Designing a minibinder for the Enterocin A immunity protein

The target is the Enterocin A immunity protein of Peptostreptococcus russellii.

Target sequence: MKNKKEFEEEFLSKVYNLILNENTLSDERVILVEFKNNISIDGKNFNKEVGILSEKIRVLAIKKYNQKECLSKEVGKLYNYISEKGLFKRELGRGIASIGIWM

Starting binder: NDDDEEEEEFEELEEAYRRFLILRRIYRRIIRSGDTSESAKQLLEILENFMEGFFFKLINFLEDDLD

This is the structural model for those sequences.
């Protein structure tokens, strides 16, 4: 298992490569650039920013679907990577005050 | 502190639950529509990954809090 710093550097490398990828759509690039600009060295800020990124990708995917379009394959893979590495656990943990409604 | 981290995790879970309900409705609408387009397939996969992550996060959070 990669340590926290190695994982964060690997993730940032993936984002940077996507920003430069010619197949990345313009609205996807905006979201990726926002993440890059907002990211800090602090690990707490990293997880928060990844959560925001994943949410923006989901919102964009819904928008694309309504337009009968798709996200680029590469950004779709990034989203799957976020899910696979368990980064959703930290995003999903932000909404606790309503837990009693469905428990 | 552990208390601060736990409170922050509770807030994150509530937000995720609200999003889960909204996204589940969209997911079910696409399924019921029978849409098999590439855009539908992609969005369904994204929504499934989110909903699965939510269930795993909830289970782990409840088990950790009880322990």
């Amino acid at each position: 298992m990669k340590n926290k710093k190695e994982f964060e550097e690997e993730f940032l490398s993936k984002v940077y490569n996507l920003i430069l990828n010619e197949n990345t759509l313009s609205d996807e690039r905006v979201i990726l650039v926002e993440f890059k600009n907002n990211i800090s060295i602090d690990g707490k800020n990293f997880n928060k920013e990844v959560g925001i990124l994943s949410e923006k990708i989901r919102v964009l995917a819904i928008k694309k679907y309504n337009q009968k379009e798709c996200l680029s394959k590469e950004v779709g893979k990034l989203y799957n990577y976020i899910s696979e590495k368990g980064l959703f656990k930290r995003e999903l943990g932000r909404g606790i005050a309503s837990i009693g409604i469905w428990m | 502190n552990d208390d601060d981290e736990e409170e922050e995790e509770f807030e994150e879970l509530e937000e995720a639950y609200r999003r889960f309900l909204i996204l589940r409705r969209i997911y079910r609408r696409i399924i019921r529509s029978g849409d098999t387009s590439e855009s539908a397939k992609q969005l369904l996969e994204i929504l499934e990954n989110f909903m699965e992550g939510f269930f795993f996060k909830l289970i782990n959070f409840l088990e950790d809090d009880l322990d």

Every structure and every effect on binding described here comes from computation, not experiment.

1. Does Asn49→Ser + Phe54→Tyr strengthen the binder's hold? Asn49 hydrogen-bonds to target Asn80 and touches Ser83, while Phe54 rests on target Leu92 and Trp102. The prediction is no: binding weakens. The binder shifts, Ser49 meets target Phe88, and Tyr54 hydrogen-bonds to target Glu55. These contacts probably fail to repay the lost hydrophobic packing and the hydrogen bonds to Asn80 from both Asn49 and binder Glu45.

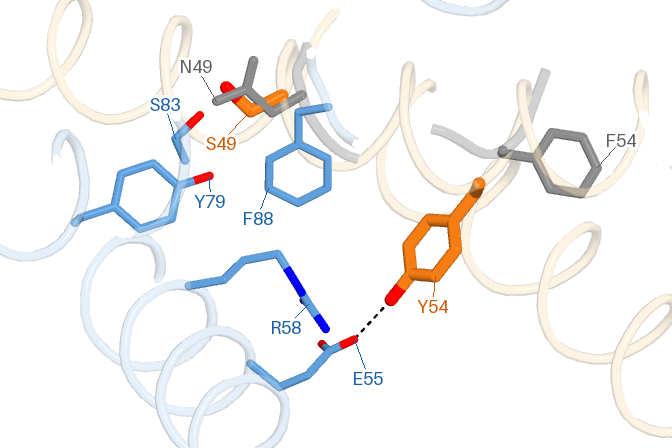
Asn49→Ser + Phe54→Tyr near target Glu55, Ser83 and Phe88, with old side chains gray, new ones orange and target residues blue. Dashes in these pictures mark polar contacts in a single prediction; only those that persist from model to model count as bonds in the text.

2. Would Phe10→Tyr + Leu43→Trp be preferred over the best design so far, still the starting binder? Phe10 grazes target Gly95 and Ala97, and Leu43 nestles against target Ala61, Ile62 and Tyr65. No, the starting binder is predicted to bind far better. The mutant has no reliable placement. Tryptophan may be too bulky for leucine's niche, though neither mutation is tested alone.

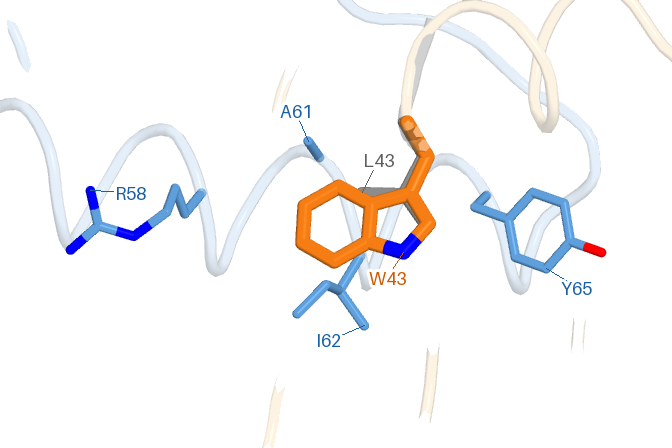
Leu43→Trp, overlaid on the earlier pose, with target Ala61, Ile62 and Tyr65.

3. Where does Gln42→Thr + Ile46→Glu stand? Gln42 touches target Cys70 and Leu71, hydrogen-bonding to the latter's backbone; Ile46 lies against target Arg58 and Tyr79. Far behind in predicted binding. No convincing complex emerges. Threonine may fall short of Leu71, and glutamate puts a charge where a hydrophobic side chain fitted.

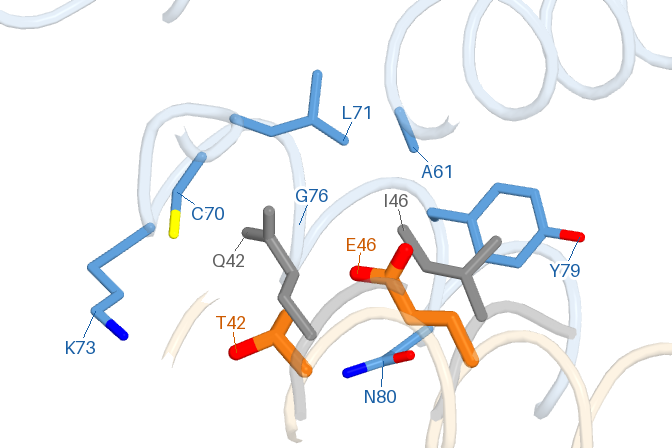
Gln42→Thr + Ile46→Glu, overlaid on the earlier pose, with target Cys70, Leu71 and Tyr79.

4. Does Glu14→Val + Ala40→Leu weaken the interaction? Glu14 has no lasting target contact, while Ala40 sits against target Tyr65. Yes, the predicted interaction weakens greatly. The binder's position becomes uncertain. Leucine could crowd Tyr65, although valine, a poorer helix former than glutamate, may also contribute.

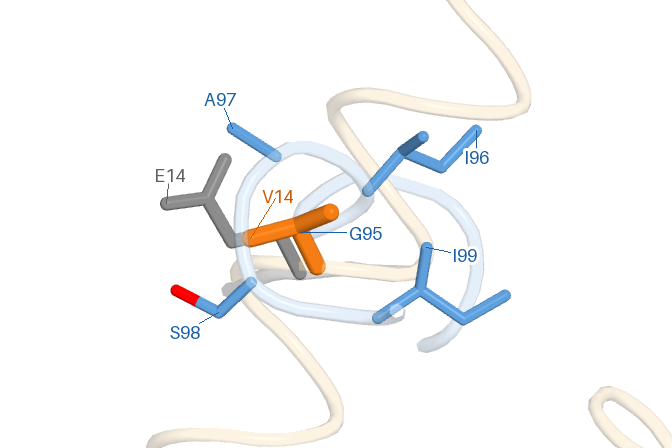
Glu14→Val, overlaid on the earlier pose, with target Gly95 through Ile99.

5. Is Leu23→Gly + Glu38→Gly predicted to bind more strongly? Leu23 only brushes target Arg58 and Ile62, and Glu38 brushes target Cys70. No, it appears comparable and is not kept. Gly23 makes no consistent contact, Gly38 still skims Cys70, and the binder shifts, trading some contacts for others. Neither original side chain seems essential.

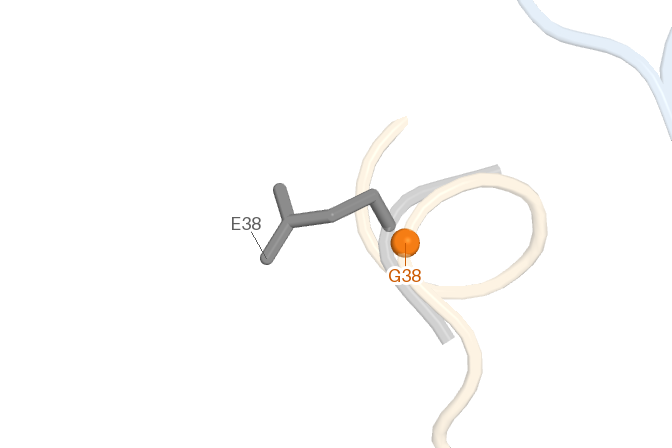
Glu38→Gly, with the old binder overlaid on the new pose and no target residue close enough to draw.

6. Does Asp35→Val + Gln42→Ser strengthen the hold? Asp35, in the loop between the binder's helices, touches and hydrogen-bonds to target Tyr65; Gln42 reaches target Cys70 and Leu71. No, predicted binding gets much weaker. In a shifted pose, Val35 loses Tyr65 and Ser42 retains only Cys70. Losing the hydrogen bonds to both Tyr65 and Leu71 is a likely cause.

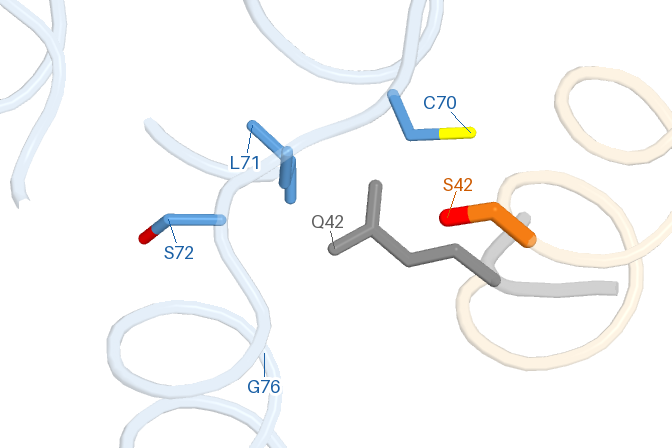
Gln42→Ser beside target Cys70, Leu71 and Ser72.

7. Would Glu9→Trp + Glu11→Met be preferred? Glu9 just reaches target Arg94, and Glu11 has no regular partner on the target. No; neither design is predicted to bind better, so the starting binder stays. The pose moves, but neither new residue engages the target. Hydrophobic side chains presumably add little with nothing to lie against.

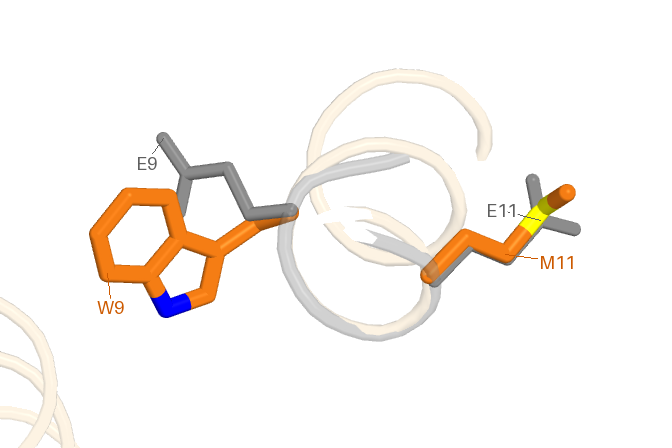
Glu9→Trp + Glu11→Met, with the old binder overlaid on the new pose and no target residue within drawing range.

8. Where does Arg19→Lys + Lys57→Arg stand? Arg19 leans on target Glu55 and forms a salt bridge with it, while Lys57 touches target Lys89 and Leu92. Ahead in predicted binding, so it becomes the best design so far. The binder shifts, Lys19 preserves the salt bridge, and Arg57 has no stable target contact. These contacts do not explain the gain.

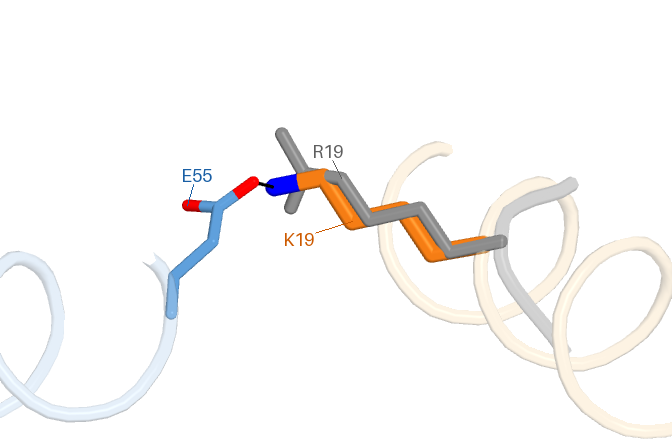
Arg19→Lys beside target Glu55, with the old binder overlaid on the new pose.

9. Does Ser39→Lys + Ile46→Val weaken the interaction? Ser39 touches target Tyr65; Ile46 contacts target Arg58 and Tyr79, with a backbone hydrogen bond to Tyr79. Yes, it is predicted to weaken it. Lys39 extends to target Lys68 and Glu69, and Val46 adds target Ala61, with the old partners all retained. The loss has no obvious cause, though valine may fill the space less well.

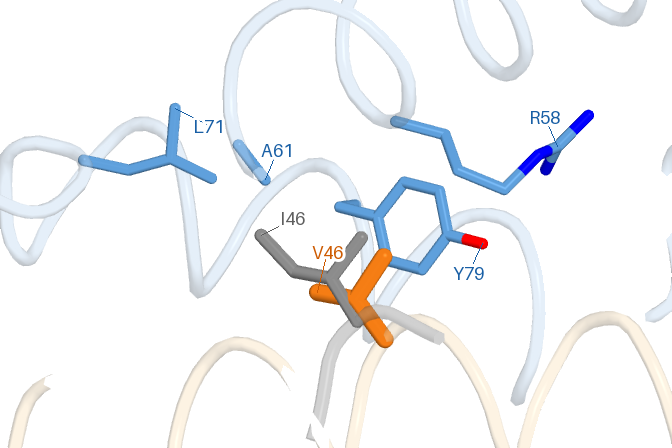
Ile46→Val among target Arg58, Ala61, Leu71 and Tyr79.

10. Is Asp35→Trp + Ile46→Val predicted to bind more strongly? Asp35 hydrogen-bonds to target Tyr65, and Ile46 sits on target Arg58 and Tyr79. No, it appears to bind far more weakly. No dependable pose is found. Val46 still allowed one in mutant 9, which casts suspicion on replacing the loop's small, polar aspartate.

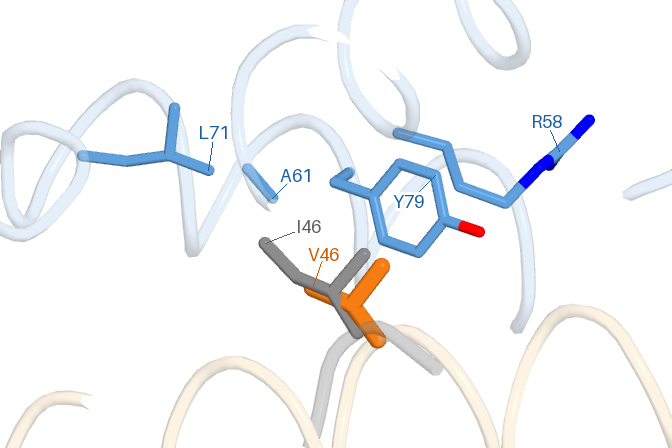
Ile46→Val with target Arg58, Ala61, Leu71 and Tyr79.

11. Does Gln42→Tyr + Ile46→Trp strengthen the hold? Gln42 meets target Cys70 and Leu71, and Ile46, a helical turn away, meets target Arg58 and Tyr79. No, predicted binding falls sharply. The complex cannot be modelled with confidence, perhaps because two large rings keep the binder's second helix from settling onto the target.

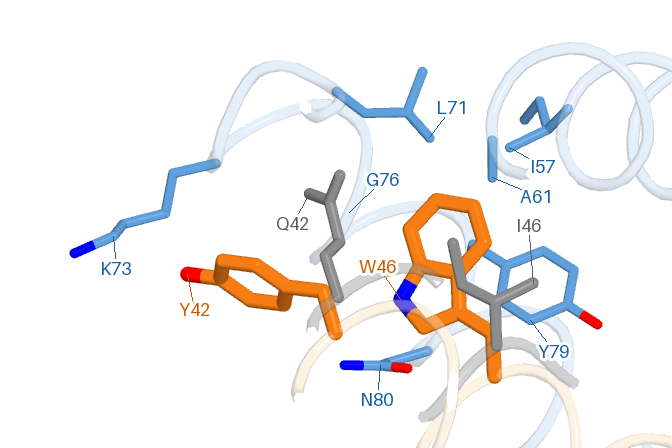
Gln42→Tyr + Ile46→Trp near target Ala61, Leu71, Tyr79 and Asn80.

12. Would Leu23→Asp + Ser39→Lys be preferred? Leu23 lightly touches target Arg58 and Ile62, and Ser39 rests on target Tyr65. Yes, it is predicted to bind better, and both mutations join Lys19 and Arg57 in the best design so far. Asp23 forms a salt bridge with Arg58, while Lys39 lies along target Lys68, Glu69 and Cys70. Binder Ile26 and Leu47 gain target Ile62, though a few contacts elsewhere lapse. The new charge pair plausibly helps, but its share cannot be separated from that of Lys39.

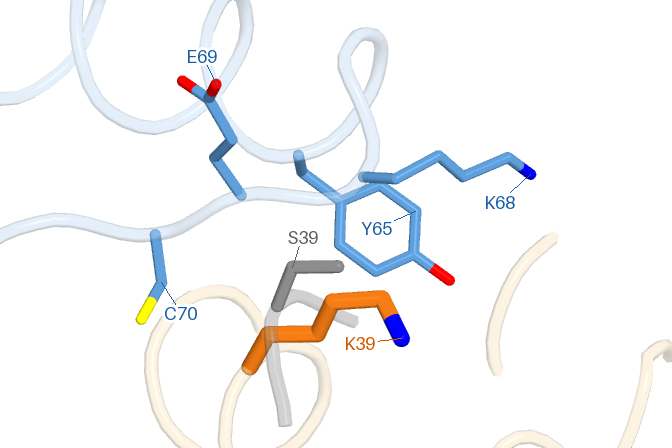
Ser39→Lys beside target Tyr65, Lys68, Glu69 and Cys70.

13. Where does Phe20→Lys + Glu45→Leu stand? Phe20 makes no persistent target contact, while Glu45 touches and hydrogen-bonds to target Asn80. Far behind in predicted binding. The mutant finds no trustworthy placement. Leucine's side chain cannot make that hydrogen bond, and losing Phe20 might disturb the binder's own packing.

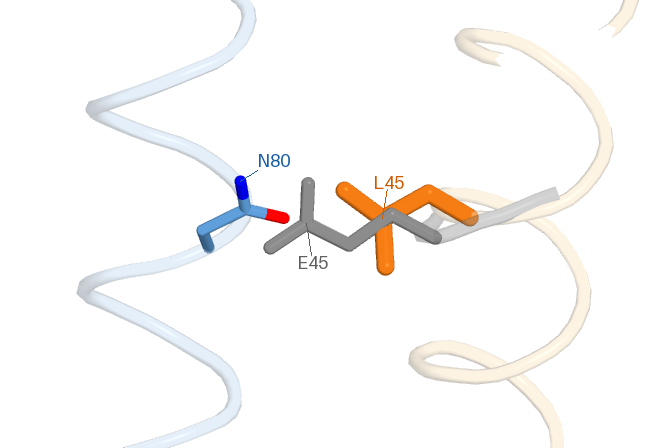
Glu45→Leu beside target Asn80.

14. Does Gln42→Glu + Glu45→Arg weaken the interaction? Gln42 hydrogen-bonds to the backbone of target Leu71, and Glu45 to target Asn80. Yes, the computed interaction is weaker. Both replacements keep those bonds, but binder Asn49 switches its hydrogen bond from Asn80 to target Ser83, and binder Leu47 leaves target Ile62. The cost may lie in these indirect changes.

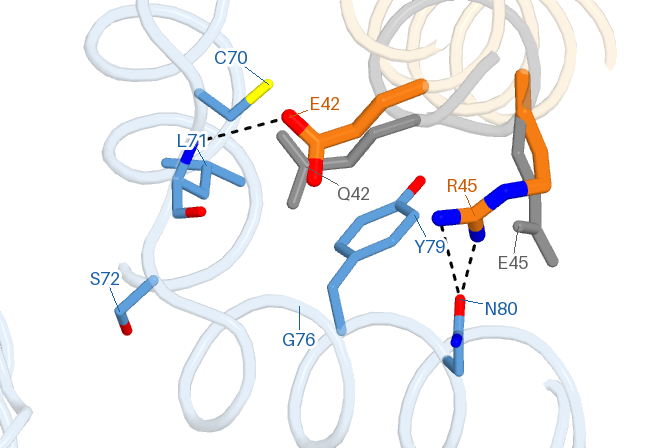
Gln42→Glu + Glu45→Arg near target Leu71, Tyr79 and Asn80.

15. Is Ile26→Phe + Phe50→Tyr predicted to bind more strongly? Ile26 touches target Ile62, and Phe50 lies on target Arg58. No, it appears much weaker. Phe26 keeps Ile62, and Tyr50 gains hydrogen bonds to target Ser54 and the Glu55 backbone. However, the binder shifts, and its Glu45 and Asn49 both lose their hydrogen bonds to target Asn80. Accommodating the larger side chains may pull it out of register.

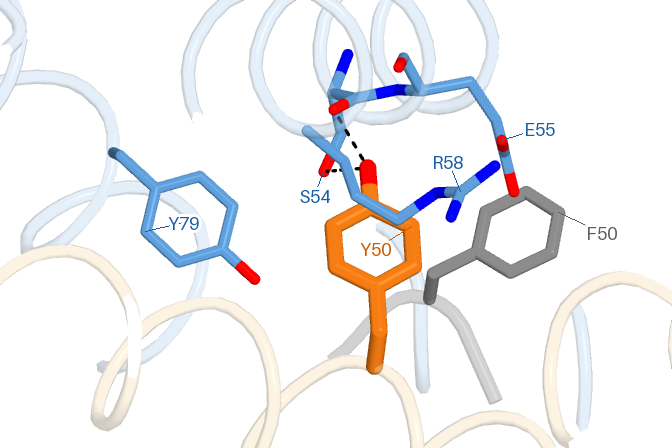
Phe50→Tyr among target Ser54, Glu55, Arg58 and Tyr79.

16. Does Phe56→Asn + Ile59→Phe strengthen the hold? Phe56 rests on target Arg90 and Gly93, while Ile59 grazes target Leu92. No, predicted binding stays roughly where it was, and the mutant is set aside. Asn56 makes only glancing contacts, whereas Phe59 settles on target Leu92 and Ile96, and binder Arg24 and Tyr27 reach target Gly100 and Ile101. Gains and losses may cancel.

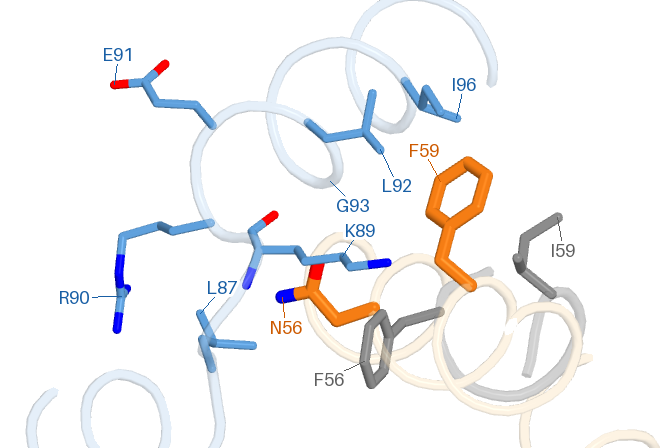
Phe56→Asn + Ile59→Phe near target Arg90, Leu92, Gly93 and Ile96.

17. Would Lys19→Ala + Glu45→Val be preferred? Lys19 forms a salt bridge with target Glu55, and Glu45 hydrogen-bonds to target Asn80. No, the best design so far is predicted to bind better. Ala19 merely brushes target Arg58, Val45 makes no lasting contact, and binder Asn49 also lets go of Asn80 as the pose shifts. Removing both polar links probably accounts for the decline.

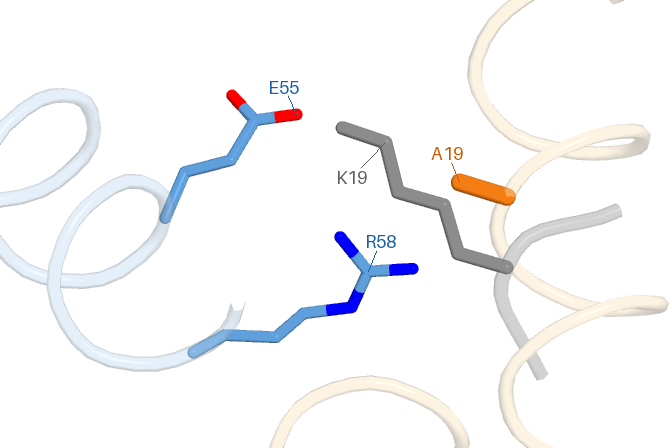
Lys19→Ala near target Glu55 and Arg58.

The best design overall is mutant 12, carrying Arg19→Lys + Leu23→Asp + Ser39→Lys + Lys57→Arg. It has a confidently modelled interface and is predicted to bind better than the starting binder.

Final binder: NDDDEEEEEFEELEEAYRKFLIDRRIYRRIIRSGDTSEKAKQLLEILENFMEGFFFRLINFLEDDLD

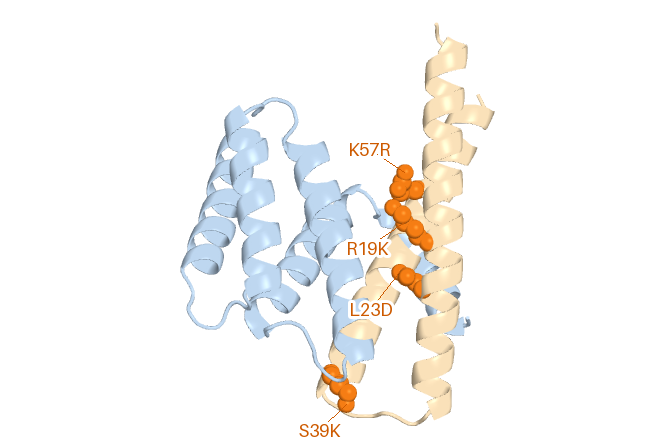
The final complex, with the target pale blue, the binder pale orange and side chains that differ from the start as orange spheres.

What does this target want from a binder? Since mutations came in pairs, lessons about single positions are inferences. The predictions favor complementary charges on the binder's first helix: Lys19 opposite target Glu55 and Asp23 opposite target Arg58. They favor a close hydrophobic fit, with binder Ile26, Ile30, Leu43, Ile46, Leu47 and Phe50 covering target Arg58, Ala61, Ile62, Tyr65 and Tyr79. Farther along, binder Phe55 and Phe56 cover target Arg90, Gly93 and Ile96, where some rearrangement seems tolerated.

The favored polar contacts run from binder Asp35 to target Tyr65, from binder Gln42 to the target's Leu71 backbone, and from binder Glu45 and Asn49 to target Asn80, with binder Lys39 along the target's Lys68–Cys70 loop. The predictions argue against extra bulk at binder positions 40, 43 and 46, against shortening or charging Ile46, and against hydrophobic replacements at 35 and 45. They also disfavor new hydrogen bonds that come at the expense of those to target Asn80.